The target is an excisionase-family DNA binding domain protein from Caldicellulosiruptor.

Target sequence: MENKKAYTVQEAAKLLSLGKTTIYELIWQNKLKHIKIGRKIIIPETAIQEFIVANTKTNKEWKEEEWNVSIKK

Starting antibody Fv, numbered sequentially along each chain: VH: QVQLVQSGAEVKKPGASVKVSCKASGYTFTDHDFHWVRQAPGQRPEWMGWIGIGDGSTKYSQKFQDRVNLTRDTSASTVFMELINLRFEDTAIYYCIRDFKGGPWGQGTLVTVSS VL: EIVLTQSPLSLPVTLGQPASISCRSSQDFEDGDLALLLNWFQQRPGQSPRRLIYKGSNRSSGVPDRFSGSGSGTDFTLRISRVEAEDIGVYYCMQSMQGPITFGQGTRLEIK

Folding the sequences together gives this model.
């Protein structure tokens, strides 16, 4: 794997398996950090990692959440 | 069916405030964000700001940032736009808009500022 | 901020004839990405605007195929192949790439 520190919008879209439009929406919503230099948008590796961590769920978390909702009803 | 129903027309004096409501239905309210846009007679639409429904975060046009406040009440599926210190040039139709992604615009709320 | 400049501002057209409306942006982004967030709206008399075209060339649901969008970079065009009476109104381009969100001045389509 490349030891890349910063990415373009297209590179970030590929890395996250998302469309470019979704990347722009995430930036707008402050859910994905970025650097703007003139007309260029750069997404730091740390922003990618923070986004992945913030939105990752495990099977354990899913099972516990599903189970609690069912029981309470 | 997605619907955005805004509060009724308002007549205000200069210096007053107005708060326009926009009640959403037909979808999960927290799944989408809102923009507010106004349109003065014969003018192009003018973007005022955006509110993220999930966390209540906002972005404002620099023109309005000292006078506009966007809020939401998730339990009522409603977004609000408050504009303070009204001037004659604030006479316009005010629209709430879901996402710009082909979501509907509200029906509009005419705010008239008159002495 | 991104300025959108439309031409013409007034467009008288004979029914059944084509119409063409231009929108020019003051700037673009890397890879021509403005096209991904360039939209066209129609505002019929007395109504709120509705979206016709998104991402520069995609028709919104329920929009007749006589409407088409094209363009890239900073130059975009809305075309109506055969104008009908219900097409009377004002047409706006809009960008949502960069805050503040901005609209063109509008093109008023009217029947001769």
């Amino acid at each position: 794997m490349e030891n890349k520190k910063a990415y373009t919008v297209q590179e970030a879209a590929k890395l996250l398996s998302l469309g470019k439009t979704t990347i722009y929406e995430l930036i707008w919503q402050n859910k994905l950090k970025h650097i703007k230099i003139g007309r260029k948008i750069i997404i730091p590796e740390t922003a990618i990692q923070e986004f992945i961590v913030a939105n990752t769920k495990t099977n354990k978390e899913w099972k516990e959440e599903e189970w609690n909702v069912s029981i309470k009803k | 069916q997605v619907q955005l129903v805004q509060s009724g027309a308002e007549v205000k004096k200069p210096g007053a405030s107005v708060k326009v409501s926009c009640k959403a239905s037909g979808y999960t309210f927290t799944d989408h964000d809102f923009h507010w846009v106004r349109q003065a007679p014969g003018q192009r639409p003018e973007w005022m700001g955006w509110i993220g429904i999930g966390d209540g975060s906002t972005k404002y046009s620099q023109k309005f940032q000292d006078r506009v406040n966007l809020t939401r009440d998730t339990s009522a599926s409603t977004v609000f736009m408050e504009l303070i210190n009204l001037r004659f040039e604030d006479t316009a139709i005010y629209y709430c808009i879901r996402d710009f992604k082909g979501g509907p615009w509200g029906q509009g709320t005419l705010v008239t500022v008159s002495s | 901020e991104i300025v959108l400049t439309q031409s013409p501002l007034s467009l008288p057209v004979t029914l059944g004839q084509p119409a063409s409306i231009s929108c020019r942006s003051s700037q673009d982004f890397e890879d021509g990405d403005l096209a991904l967030l360039l939209n066209w709206f129609q505002q019929r008399p007395g109504q709120s605007p509705r979206r016709l075209i998104y991402k520069g060339s995609n028709r919104s649901s329920g929009v007749p195929d006589r409407f088409s969008g094209s363009g890239s970079g900073t130059d975009f065009t809305l075309r109506i192949s055969r104008v009908e009476a219900e097409d009377i109104g004002v047409y706006y381009c809009m960008q949502s790439m960069q805050g503040p969100i901005t609209f063109g001045q509008g093109t008023r389509l009217e029947i001769k």

All structures and outcomes here are computed, and none has been checked by experiment.

Q: With the starting design as parent, what does light D31E do in CDR-L1?

A: Predicted binding is weaker. D31 forms a salt bridge with target K20, and the variant has no reliable pose. The charge is unchanged, so the longer side chain may fit poorly in the loop as it stands.

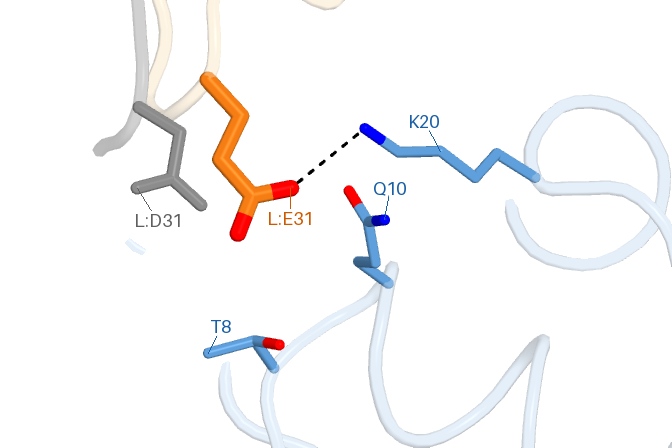
Light D31E near target T8, Q10 and K20, with the old side chain gray, the new one orange and target residues blue. Each close-up shows one of several predicted models, with close polar atoms joined by dashes; a bond that most other predictions lack is treated as absent in the text.

Q: How does the neighboring mutation light E30R fare?

A: It is strongly disfavored by the calculation. E30 lies against target K40, with R39 nearby. No dependable pose emerges, but arginine plausibly repels these basic residues.

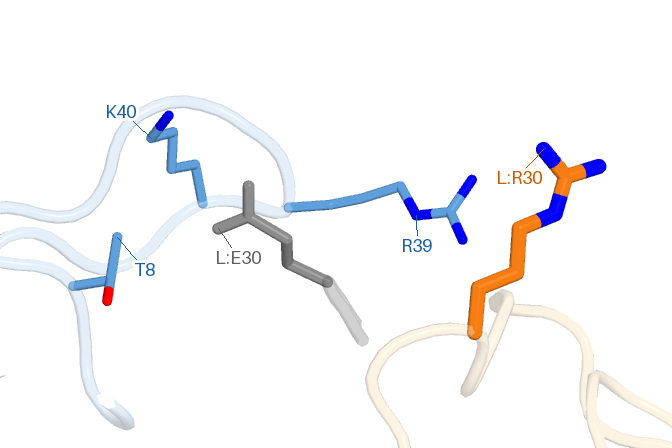
Light E30R, overlaid on the parent's pose, with target T8, R39 and K40.

Q: What about light L37R, also in CDR-L1?

A: This variant ranks lower. L37 rests on target Y24 in a helix. The new placement is uncertain, though a charged side chain probably suits that aromatic surface less than leucine.

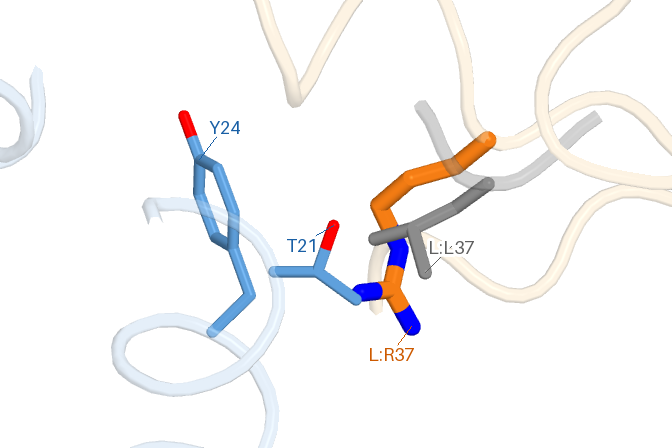
Light L37R, overlaid on the parent's pose, with target T21 and Y24.

Q: What follows from light D28E + D33A?

A: Predicted binding is much weaker, and the pose is unresolved. D28 only grazes target R39, whereas D33 salt-bridges to K20 and both hydrogen-bonds to and packs against Y24. Losing that carboxylate is the likelier cause, though neither mutation is tested alone.

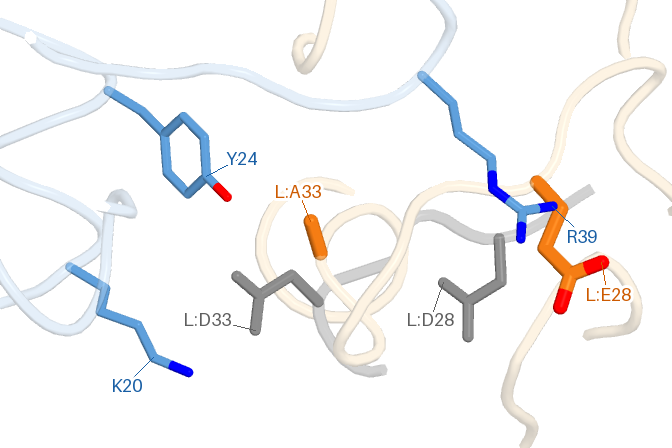
Light D28E + D33A with target K20, Y24 and R39.

Q: How does light L36R compare with the parent?

A: It ranks far lower and cannot be placed with confidence. L36 leans on target K20. Leucine can cover a lysine's hydrocarbon stem, while arginine would presumably bring like charges together.

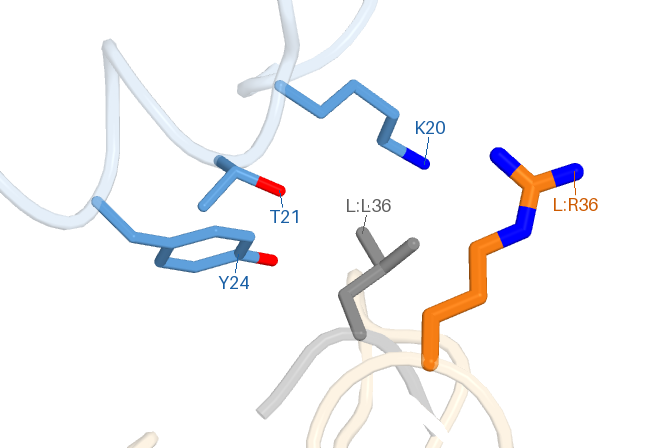
Light L36R, overlaid on the parent's pose, with target K20, T21 and Y24.

Q: What is the effect of light F29N + L36S?

A: The pair is predicted to be harmful. F29 contacts target K36 on a strand, and L36 contacts K20. Smaller polar residues may give up useful packing, but with no trustworthy pose, neither can be singled out.

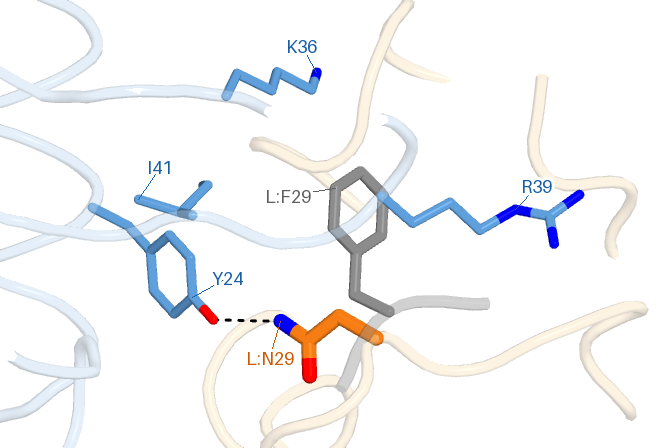
Light F29N with target Y24, K36, R39 and I41.

Q: And light F29L + K55R?

A: The calculation strongly disfavors it. In the parent, F29 meets target K36, and K55 in CDR-L2 meets target T21. Both mutations are conservative, yet the pose becomes uncertain, and the contacts do not explain why.

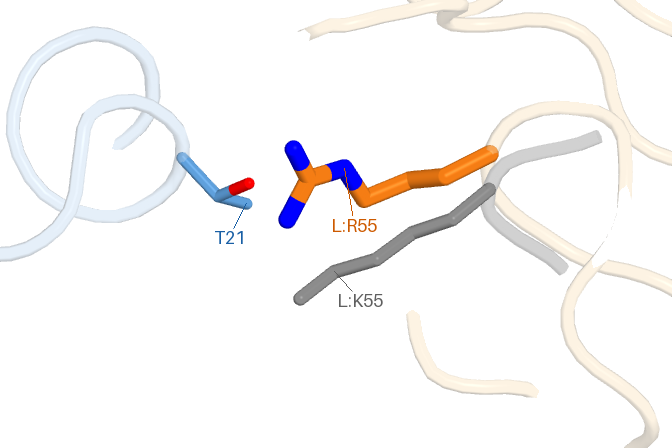
Light K55R, overlaid on the parent's pose, with target T21.

Q: Where does light Q27E + M97L rank?

A: About level, so the pair is predicted to be harmless, and the parent stays. E27 packs against and salt-bridges to target R39, which Q27 hardly reached. In CDR-L3, leucine keeps methionine's contact with target Y24. An added salt bridge need not improve the ranking.

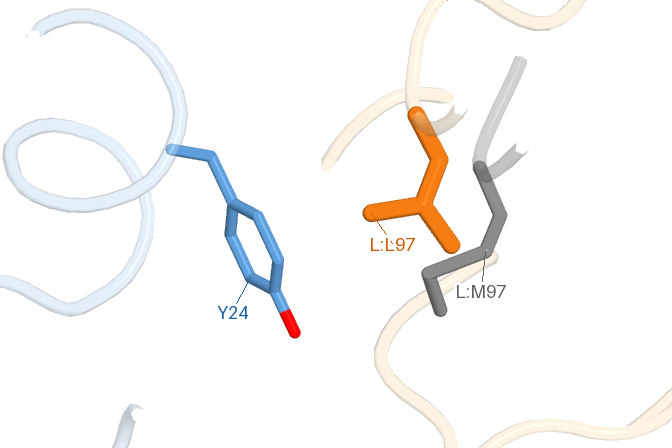
Light M97L with target Y24.

Q: What happens with light F29V + D33G?

A: Predicted binding is far weaker, with no settled pose. Valine shrinks the side chain touching target K36, and glycine removes the carboxylate serving K20 and Y24. The resemblance to the D33A variant suggests that D33 matters, although both carry a second mutation.

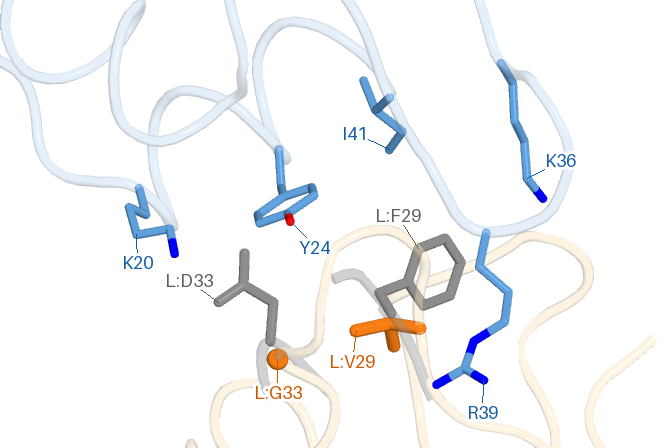
Light F29V + D33G, overlaid on the parent's pose, with target K20, Y24, K36, R39 and I41.

Q: What does light G99K do in CDR-L3?

A: It is favored by the calculation and becomes the parent. Glycine scarcely reaches target W28, while lysine packs against it, probably because its long stem can cover the indole ring. Light D28 also gains a salt bridge with target R39.

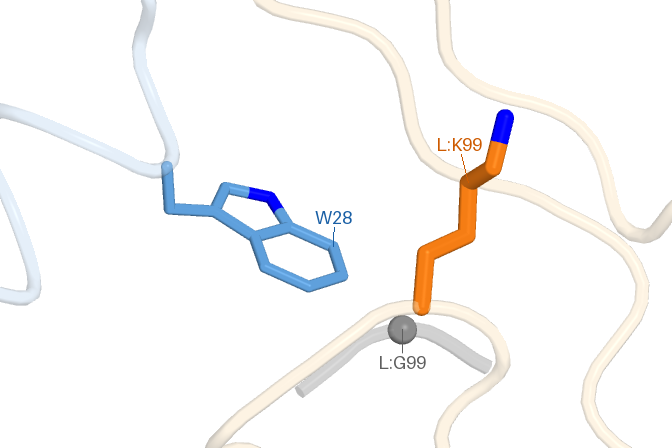
Light G99K with target W28.

Q: On this parent, how does heavy D31K + light F29N fare?

A: It ranks higher, and both mutations carry forward. Light F29, by now only brushing target R39, gives way to an asparagine that hydrogen-bonds to Y24. Light E30 gains packing and a backbone-to-backbone hydrogen bond with R39. Salt bridges from light D28, E30 and D31 to target R39, K40 and K20, respectively, are lost.

Heavy position 31 in CDR-H1 has no steady contact before or after. A resettled CDR-L1 may therefore explain the gain, but neither mutation is isolated.

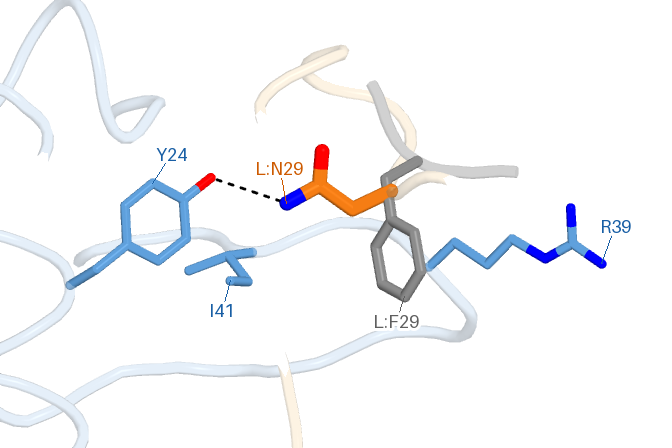
Light F29N with target Y24, R39 and I41.

Q: What comes of heavy W50L + light E30Q?

A: The variant ranks far lower and lacks a credible pose. Heavy W50 in CDR-H2 covers target W28 and Q29, while light E30 lies along R39 and K40. The smaller side chain, the lost negative charge or both could be responsible.

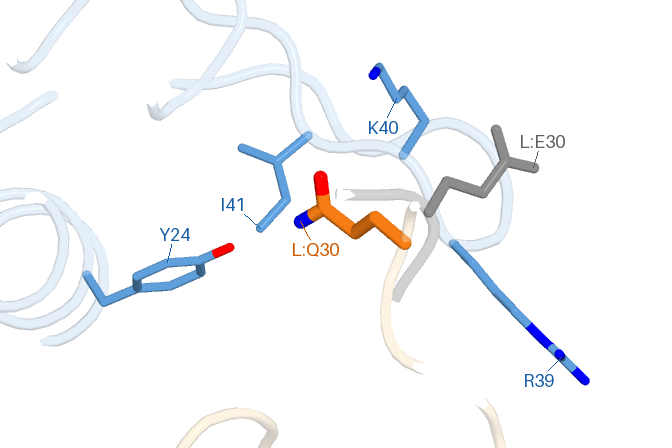
Light E30Q, overlaid on the parent's pose, with target Y24, R39, K40 and I41.

Q: How does the calculation treat heavy K101Y + light D31E?

A: Predicted binding is stronger, making this the new parent. In CDR-H3, tyrosine trades lysine's salt bridge with target E25 for a hydrogen bond and packing. Heavy F100 gains contact with E25 and W28, while heavy K59 loses a hydrogen bond to target N30.

Light D31 makes only glancing contacts in the outgoing parent. E31 hydrogen-bonds to target T8 and the V9 backbone, packs against V9 and salt-bridges to K20. Since D31E alone was disfavored in the starting design, the value of its extra reach seems to depend on the surrounding mutations.

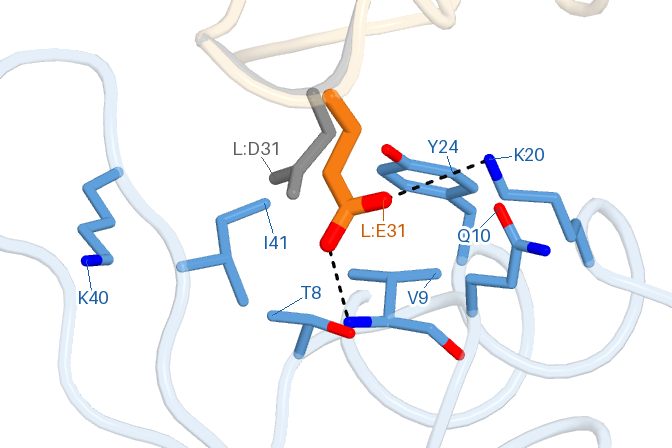
Light D31E with target T8, V9, Q10, K20, Y24, K40 and I41.

Q: What does light E31N do from here?

A: It is predicted to be very harmful. Glutamate's bonds to target T8, V9 and K20 disappear, and asparagine merely skims V9 and Y24. Shorter and neutral, it apparently lacks the reach and charge for this site.

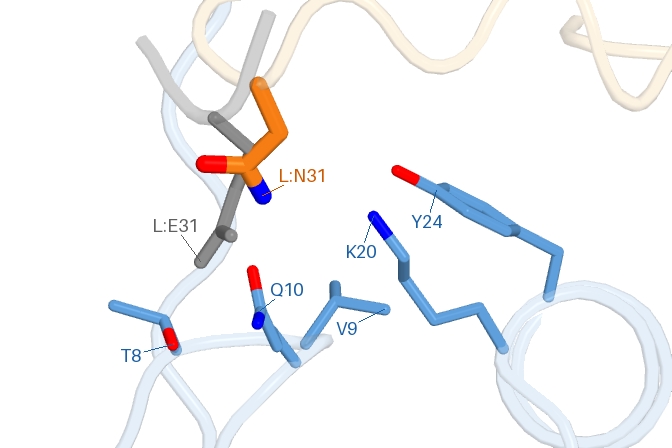
Light E31N with target T8, V9, Q10, K20 and Y24.

Q: How about heavy Y101M?

A: This mutation is disfavored. Tyrosine hydrogen-bonds to and lies against target E25, whereas methionine makes no lasting contact, which suggests that the hydroxyl-bearing ring matters. Heavy K59 regains its bond to target N30, but that does not compensate.

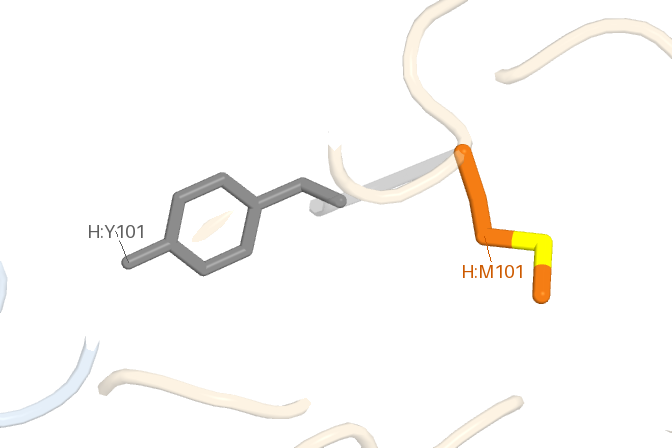
Heavy Y101M, with the parent overlaid on the new pose and no target residue close enough to draw.

Q: What is the outcome of light D33Y + L37Q?

A: Predicted binding is much weaker, and no reliable pose is found. D33 engages target K20 and Y24, and L37 packs against Y24. Losing both the acid and the nonpolar contact plausibly disrupts this patch, though their shares cannot be separated.

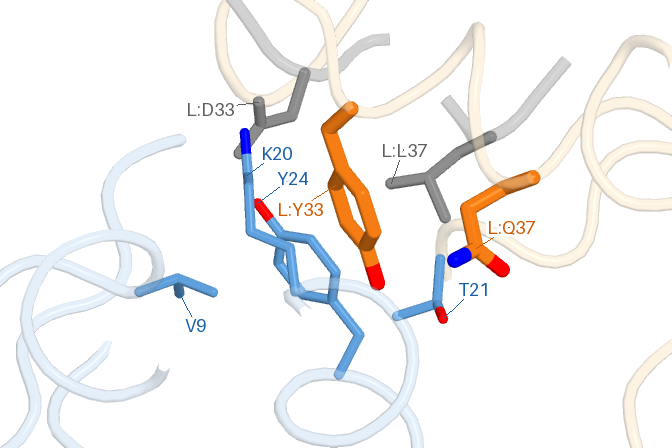
Light D33Y + L37Q with target V9, K20, T21 and Y24.

The best design carries heavy D31K + K101Y and light F29N + D31E + G99K. It ranks far higher than the start, with moderate confidence in its predicted interface.

Final sequence: VH: QVQLVQSGAEVKKPGASVKVSCKASGYTFTKHDFHWVRQAPGQRPEWMGWIGIGDGSTKYSQKFQDRVNLTRDTSASTVFMELINLRFEDTAIYYCIRDFYGGPWGQGTLVTVSS VL: EIVLTQSPLSLPVTLGQPASISCRSSQDNEEGDLALLLNWFQQRPGQSPRRLIYKGSNRSSGVPDRFSGSGSGTDFTLRISRVEAEDIGVYYCMQSMQKPITFGQGTRLEIK

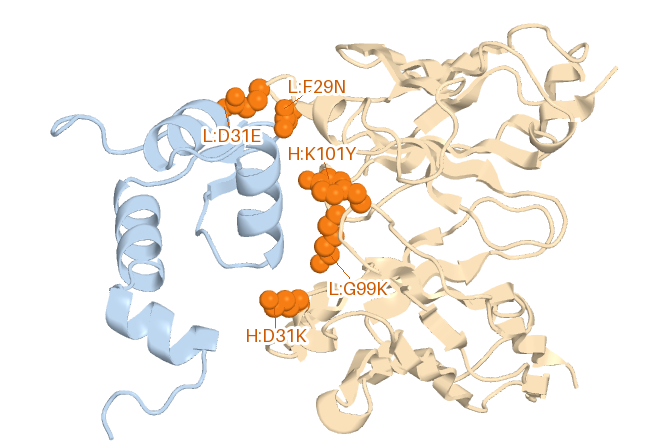
The final complex, with the target pale blue, the binder pale orange and side chains that differ from the start as orange spheres.

The predictions favor a binder that covers the target's helical face from K20 to Q29. Target W28 takes aromatic and long side chains: heavy H35, W47, W50, K59 and F100, with light K99 and I101. Target Y24 suits nonpolar packing from light L37 alongside hydrogen bonds from light N29 and D33. At target E25, heavy Y101 is preferred to methionine, and light K55 supplies a salt bridge.

Around the target's basic residues, the predictions favor an acidic CDR-L1. Light D33 and E31 pair with target K20 while light L36 packs against it, and light E30 lies along target R39 and K40. Glutamate at light 31, which also reaches target T8 and V9, is favored only in the later background. The calculations argue against arginine at light 30, 36 or 37 and asparagine at light 31. Replacing light D33 or heavy W50 also looks risky, though that evidence comes only from paired mutations.